Substitutions in a minibinder against primosomal replication protein N

The target is primosomal replication protein N from unclassified Betaproteobacteria.

Target sequence: MDEENRVVLRGRLIELDILRHTPGGVPILKFRVEHESSQTEGGEIRKVSCEAAGVAFDREAKLLASARLGSMLTIKGFIDRKGRSRHQLVLHAKHIEFETGN

Starting binder sequence: SELEGGYSNENLAERISSQIDRGLKRILDQAERRGGPKGPKSDDERDDLLDLIKTVKFTKEFVEKRLKRDPDSKIIKELLEKIDEALKILDQQ

Here is the predicted structure of the unmutated complex.
Amino acid sequence: MDEENRVVLRGRLIELDILRHTPGGVPILKFRVEHESSQTEGGEIRKVSCEAAGVAFDREAKLLASARLGSMLTIKGFIDRKGRSRHQLVLHAKHIEFETGN
Amino acid sequence: SELEGGYSNENLAERISSQIDRGLKRILDQAERRGGPKGPKSDDERDDLLDLIKTVKFTKEFVEKRLKRDPDSKIIKELLEKIDEALKILDQQ
């Protein structure tokens, strides 16, 4: 049972690495999304723009392997540190949905 | 479509070129903010550099295999040249 660490992020695929496999044979793919939105905060509307590094395993890795750069998607998952540094974060994609057209 | 078991040469070049261009920009921007010369790097900057180097080396091996299967591809030859230049730049960091 997963503990509470839930992130939902909508963005555009701006990087897609080549699909790899872990030593245990599990598909893995690293990617990056660019997020832009307007958010209401403190009574004001703020424009938000950021990039998020991501990693996916299994089915989600295979889905991203077939994706095109520039595709819009919504990612549900959790965050963890990217490596030993606690300052860099990576989004672990547990579920992805691609948007049709725009 | 690249859905049927692989990447077209054009798709491969697009993905890899974007990866390299964006990765190099991040590394070089970090170096510029430090004031340029080599020296101690933060853990974050070191991780970014090492991760990019590993990624580009893996990518080189993949592209070399593609070139063996398609030795006359100008696109793949040019991509491999871009990869080699990127590694040269990264070795200087």

Every structure and every change in binding described here is a computed prediction, and none has been measured.

What does R15Q do to the starting design? Arg15, on the binder's first helix, rests against target Leu16 and hydrogen-bonds to the target backbone at Ala65 and Ala67.

Prediction: It is expected to hurt badly. The variant cannot be placed reliably on the target. Glutamine, shorter and uncharged, probably cannot reproduce arginine's bonds to the backbone.

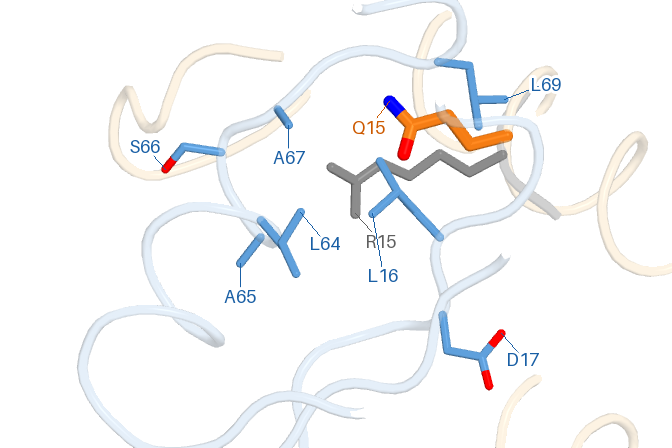
R15Q laid onto the earlier pose near target Leu16, Ala65 and Ala67, with the old side chain gray, the new one orange and target residues blue. Each close-up shows one of several predicted models, with close polar atoms joined by dashes; the text follows the consensus of the predictions, so the two can differ.

How about L3V? Binder Leu3 lies in a loop and makes no lasting contact with the target.

Prediction: Modelled binding is essentially unchanged, and leucine stays. Valine finds no regular partner either, which likely explains the indifference.

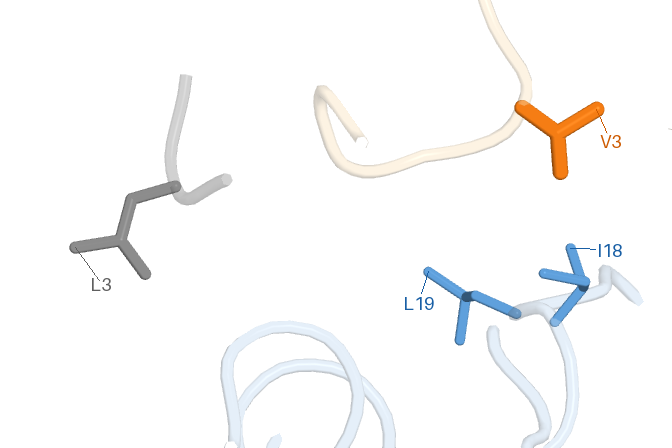
L3V near target Ile18 and Leu19, with the old binder laid onto the new pose.

What if R15K puts another positive residue where binder Arg15 meets target Leu16, Ala65 and Ala67?

Prediction: This variant comes out far behind, with no dependable bound arrangement. Since glutamine and lysine both fall short, the site seems to need arginine's reach and its flat guanidinium group, which can donate several hydrogen bonds at once.

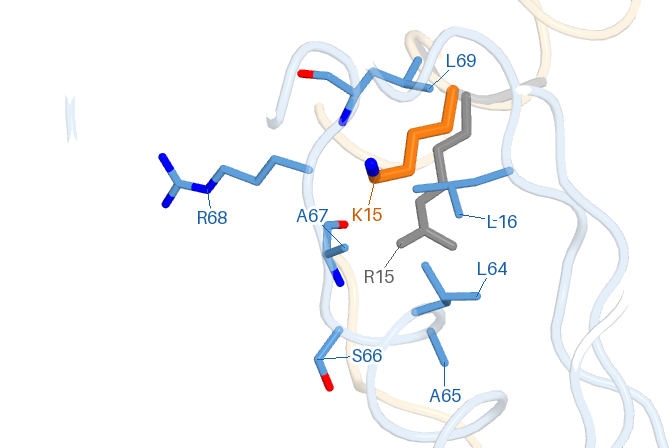
R15K laid onto the earlier pose beside target Leu16, Ala65 and Ala67.

What follows from Q19I? Gln19, on the binder's first helix, hydrogen-bonds to target Asp17.

Prediction: The substitution is expected to help, and it is carried forward. Ile19 lies against Asp17 without that bond, and binder Arg22 is no longer close to the like-charged target Arg32 in this model. A snug nonpolar contact may be worth more than a hydrogen bond for which water competes.

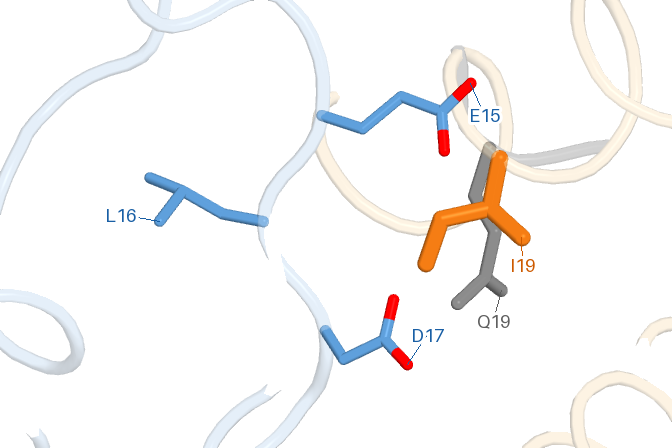
Q19I beside target Glu15, Leu16 and Asp17.

How does a larger ring fare in Y7W? Binder Tyr7, in a loop, touches target Ile18 and now hydrogen-bonds to the backbone of target Leu19.

Prediction: Predicted binding is sharply reduced, so tyrosine stays. The variant has no trustworthy placement, perhaps because tryptophan is too bulky for this spot.

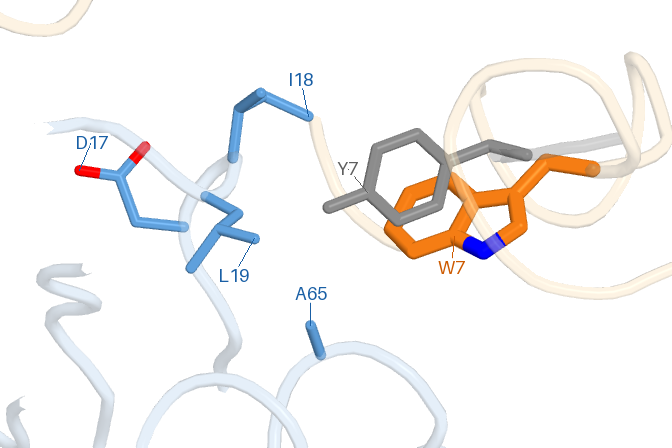
Y7W with target Asp17, Ile18, Leu19 and Ala65.

What happens when K54E reverses a charge on the second helix? Binder Lys54 only grazes target Arg20.

Prediction: The reversal is predicted to boost binding and joins the best design so far. Glu54 forms a salt bridge with Arg20, so the gain plausibly comes from turning repulsion into attraction.

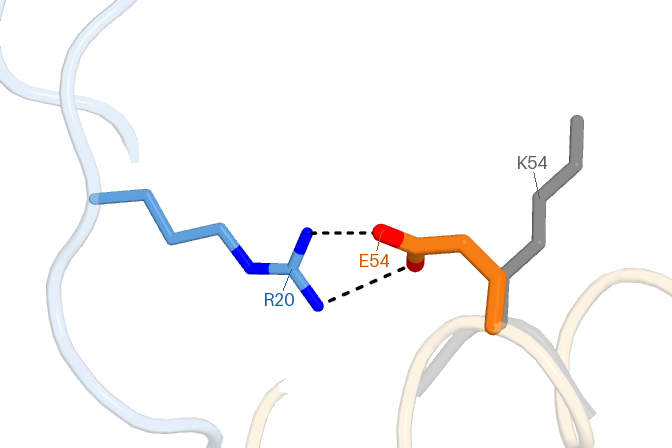
K54E next to target Arg20.

Where does S18T lead? Ser18, on the binder's first helix, hydrogen-bonds to the backbone of target Ile14.

Prediction: The variant comes out ahead, and threonine is kept. Thr18 gives up that bond and leans on target Leu69, while binder Asp47 gains a hydrogen bond to the backbone of target Ser85. The added methyl group probably suits the nonpolar leucine.

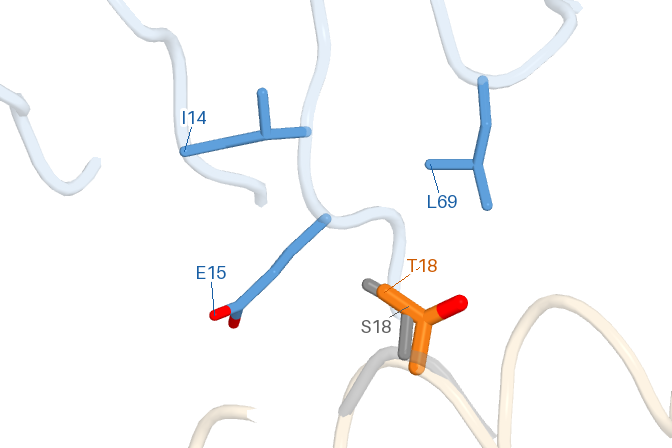
S18T among target Ile14, Glu15 and Leu69.

What should we expect of R22K? Arg22, on the binder's first helix, lies against target Ile14 and Glu15 and forms salt bridges with target Glu15 and Glu51, with target Arg32 close by again.

Prediction: It is predicted to diminish binding greatly, so arginine remains. Lys22 still touches Glu15 but loses Ile14 and the salt bridges. Binder Thr18 also leaves target Leu69, although binder Asp47 gains a bond to the backbone of target Arg84. Lysine's compact amine apparently cannot span the glutamates as arginine does.

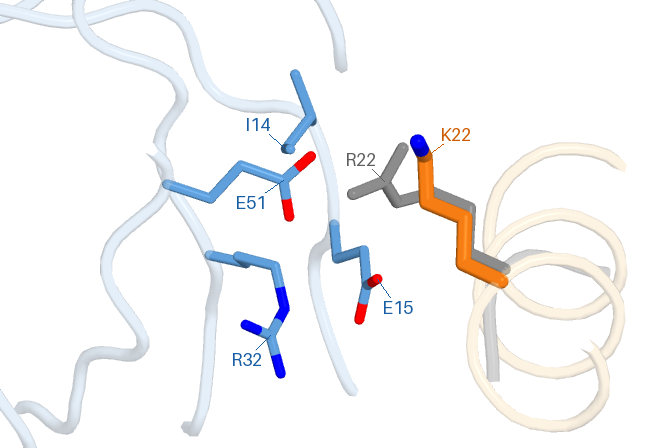
R22K with target Ile14, Glu15, Arg32 and Glu51.

And the same exchange one turn along, R26K? Binder Arg26 forms a salt bridge with target Glu15, also near target Arg32.

Prediction: The variant falls far behind and is dropped. Lys26 loses the bridge while remaining near Arg32, and binder Thr18 again parts from target Leu69. Repulsion seems to persist without the compensating attraction, and a new backbone hydrogen bond from binder Asp44 to target Gln88 does not make up for it.

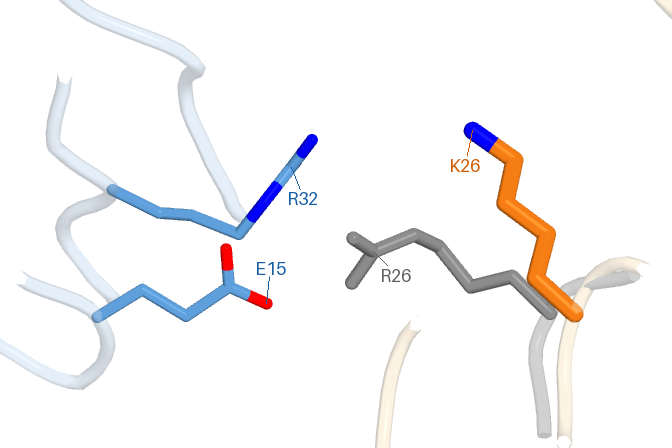
R26K beside target Glu15 and Arg32.

What comes of T59N? Thr59, on the binder's second helix, has only a glancing contact with target Ile18.

Prediction: Predicted binding is improved, and asparagine is adopted. Asn59 merely brushes target Asp17 and Ile18, so its own contacts explain little. Binder Thr55 gains a hydrogen bond to target Lys30, which suggests an indirect benefit.

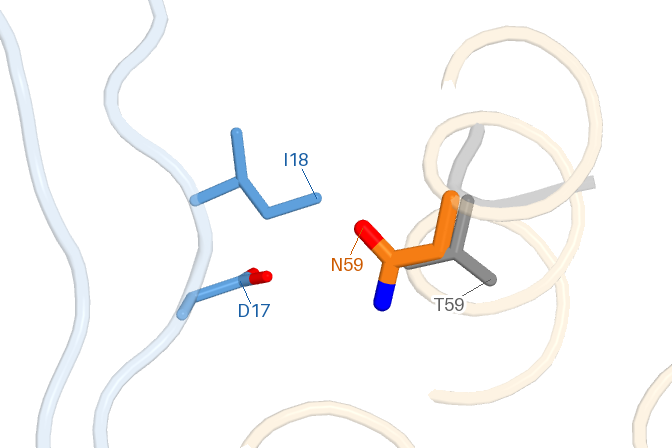
T59N near target Asp17 and Ile18.

How does lengthening an acid with D47E play out? Asp47, on the binder's second helix, now hydrogen-bonds to the backbone of target Arg84.

Prediction: The variant comes out about level, and aspartate stays. Glu47 touches target Gly83 and bonds to the target backbone at Arg84 and Ser85. The cost of ordering a more flexible side chain may cancel the added contacts.

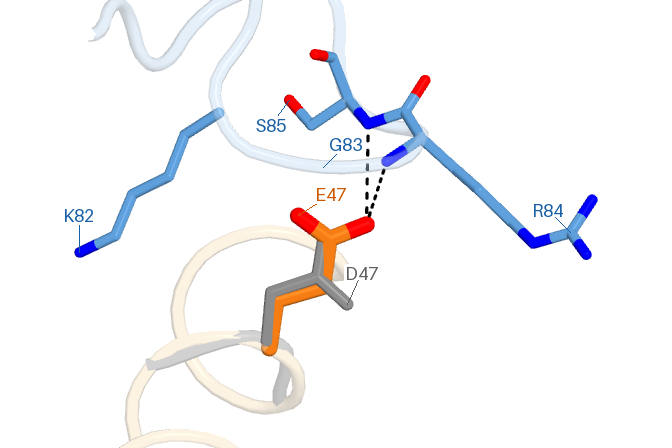
D47E along target Lys82, Gly83, Arg84 and Ser85.

What does adding a hydroxyl through F58Y do? Phe58, on the binder's second helix, sits against target Ile18 and Arg20.

Prediction: It is expected neither to help nor to hurt, so phenylalanine remains. Tyr58 keeps the same partners, suggesting that the shared ring does the work.

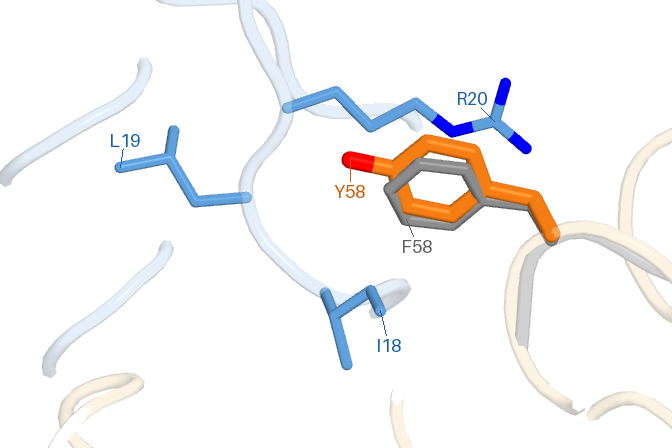
F58Y with target Ile18, Leu19 and Arg20.

What about D44S? Asp44, on the binder's second helix, hydrogen-bonds to target Ser85 and touches target Gln88.

Prediction: Predicted binding is about the same, and the substitution is not kept. Ser44 still touches Gln88 and now hydrogen-bonds to it in place of Ser85. One polar contact appears to stand in for another, with no need for the charge.

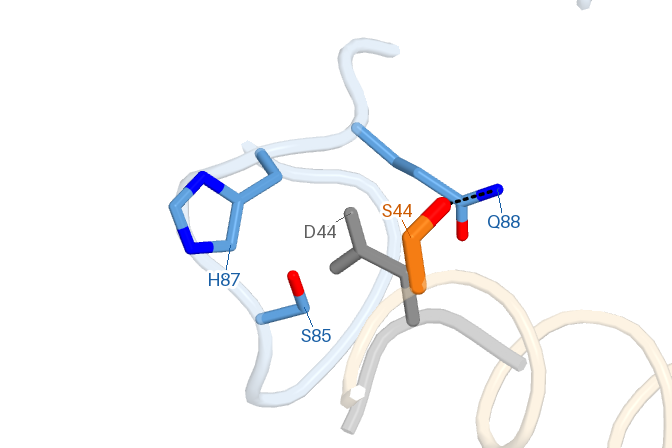
D44S beside target Ser85, His87 and Gln88.

What is the effect of L12E? Leu12, on the binder's first helix, only just reaches target Ile18.

Prediction: It is expected to hurt severely and is set aside. No reliable complex emerges. Leucine's faint contact hardly explains this, but a charge might disturb the nonpolar surroundings of Ile18 or the binder's own fold.

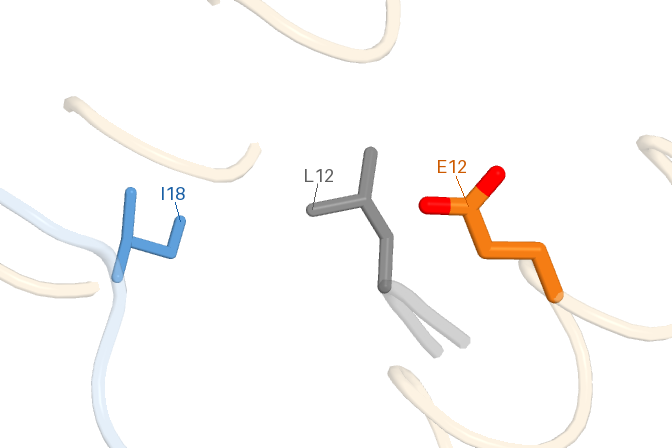
L12E laid onto the earlier pose near target Ile18.

How does N59H compare with the best design so far? Binder Asn59 lightly skims target Asp17 and Ile18.

Prediction: It comes out behind, so asparagine stays. His59 presses against both residues and hydrogen-bonds to the Ile18 backbone, so the contacts do not account for the loss. Possibly the ring is awkward to accommodate where threonine and asparagine scarcely reach the target.

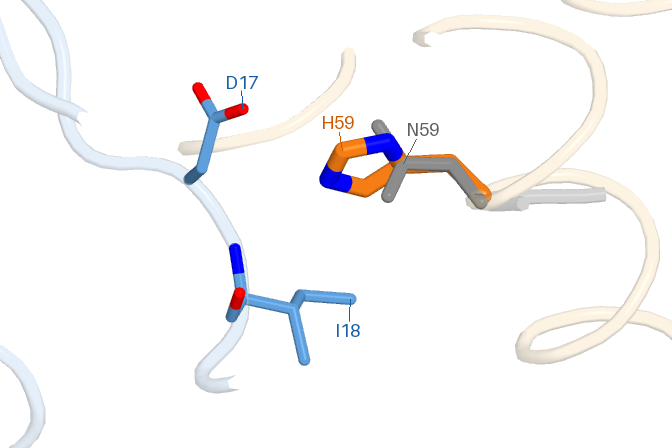
N59H next to target Asp17 and Ile18.

What if L12F places an aromatic ring where binder Leu12 grazes target Ile18?

Prediction: It is predicted to diminish binding, and leucine is retained. Phe12 makes fuller contact with Ile18, but binder Thr55 loses its bond to target Lys30. Given glutamate's larger setback, this position seems to prefer a nonpolar side chain of moderate size.

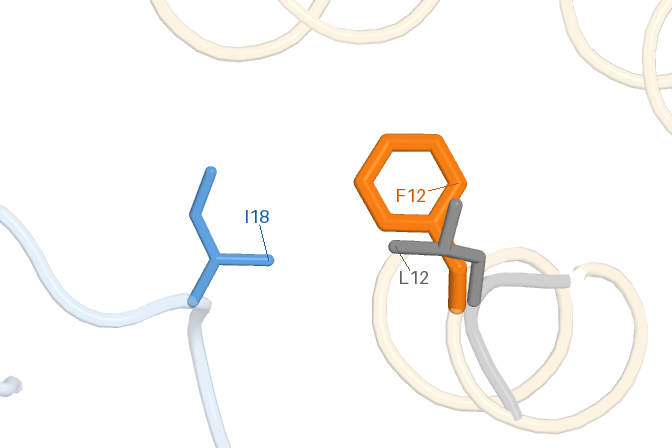
L12F beside target Ile18.

What happens with Y7M? The binder's Tyr7 still lies against target Ile18 and bonds to the backbone of target Leu19.

Prediction: Computed binding hardly moves, and tyrosine stays. Met7 has no persistent target contact, and binder Arg15 loses its bond to target Ala67, but binder Asn59 settles against Ile18, which may compensate. Tyrosine's contacts thus look dispensable, which fits bulk being the trouble with tryptophan.

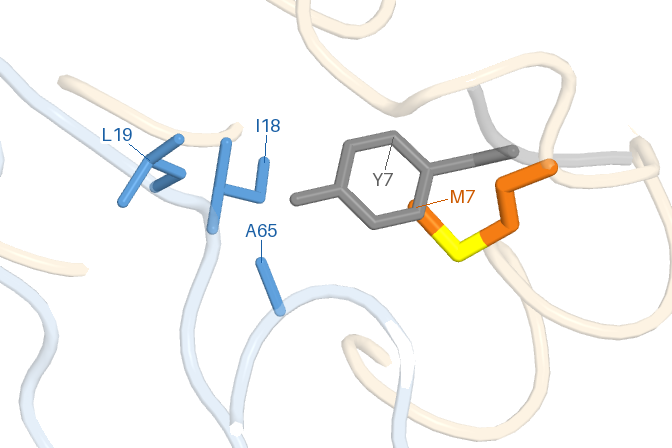
Y7M with target Ile18, Leu19 and Ala65.

How does T55H turn out? Thr55, on the binder's second helix, hydrogen-bonds to target Lys30.

Prediction: Predicted binding is greatly reduced, so threonine remains. His55 loses the Lys30 bond and instead touches and hydrogen-bonds to target Asp17. The new partner seems a poor exchange, and the larger ring may also crowd the interface.

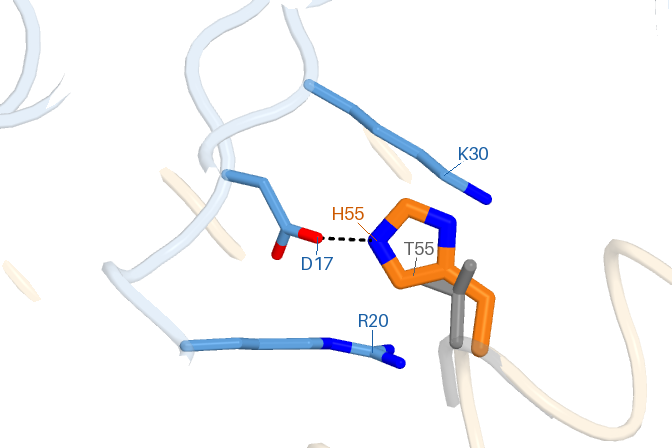
T55H among target Asp17, Arg20 and Lys30.

The best design overall carries S18T, Q19I, K54E and T59N. It comes out far ahead of the start in the prediction, with a confidently modelled interface.

Final binder sequence: SELEGGYSNENLAERISTIIDRGLKRILDQAERRGGPKGPKSDDERDDLLDLIETVKFNKEFVEKRLKRDPDSKIIKELLEKIDEALKILDQQ

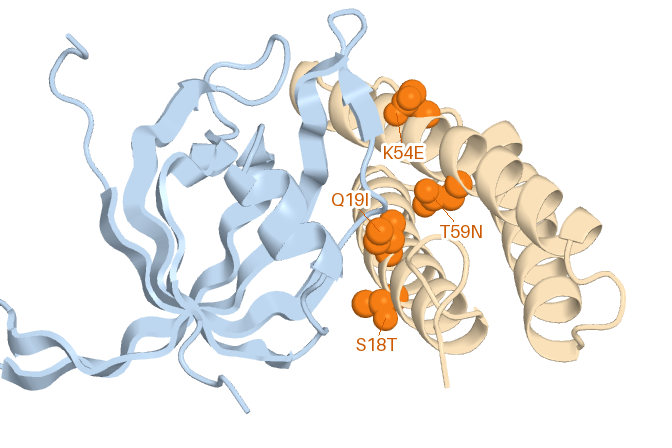
The whole final complex, with the target pale blue, the binder pale orange and the side chains that differ from the start as orange spheres.

What, then, does this target want from a binder? On the first helix, the predictions favor arginine at binder positions 15, 22 and 26: Arg15 for the target backbone at Asp17, Ala65 and Ala67, Arg22 for target Glu15 and Glu51, and Arg26 for target Glu15. Between them, they favor the branched side chains of binder Thr18 against target Leu69 and binder Ile19 against target Asp17.

On the second helix, they favor an acid at binder position 54 facing target Arg20, and small polar residues at 55 and 59. An aromatic ring at 58, either phenylalanine or tyrosine, covers target Ile18 and Arg20. Binder Asp48, Asp51 and Phe62 meet target Gln88, Lys30 and Ile18 respectively, though no variant tests them. Binder positions 3, 44 and 47 tolerate the substitutions tried.

The predictions argue against lysine in place of those first-helix arginines, glutamine at binder position 15, tryptophan at 7, glutamate or phenylalanine at 12, and histidine at 55 or 59. Neither preserving a charge nor adding contacts guarantees good predicted binding, which seems to depend as much on the shape and reach of each side chain.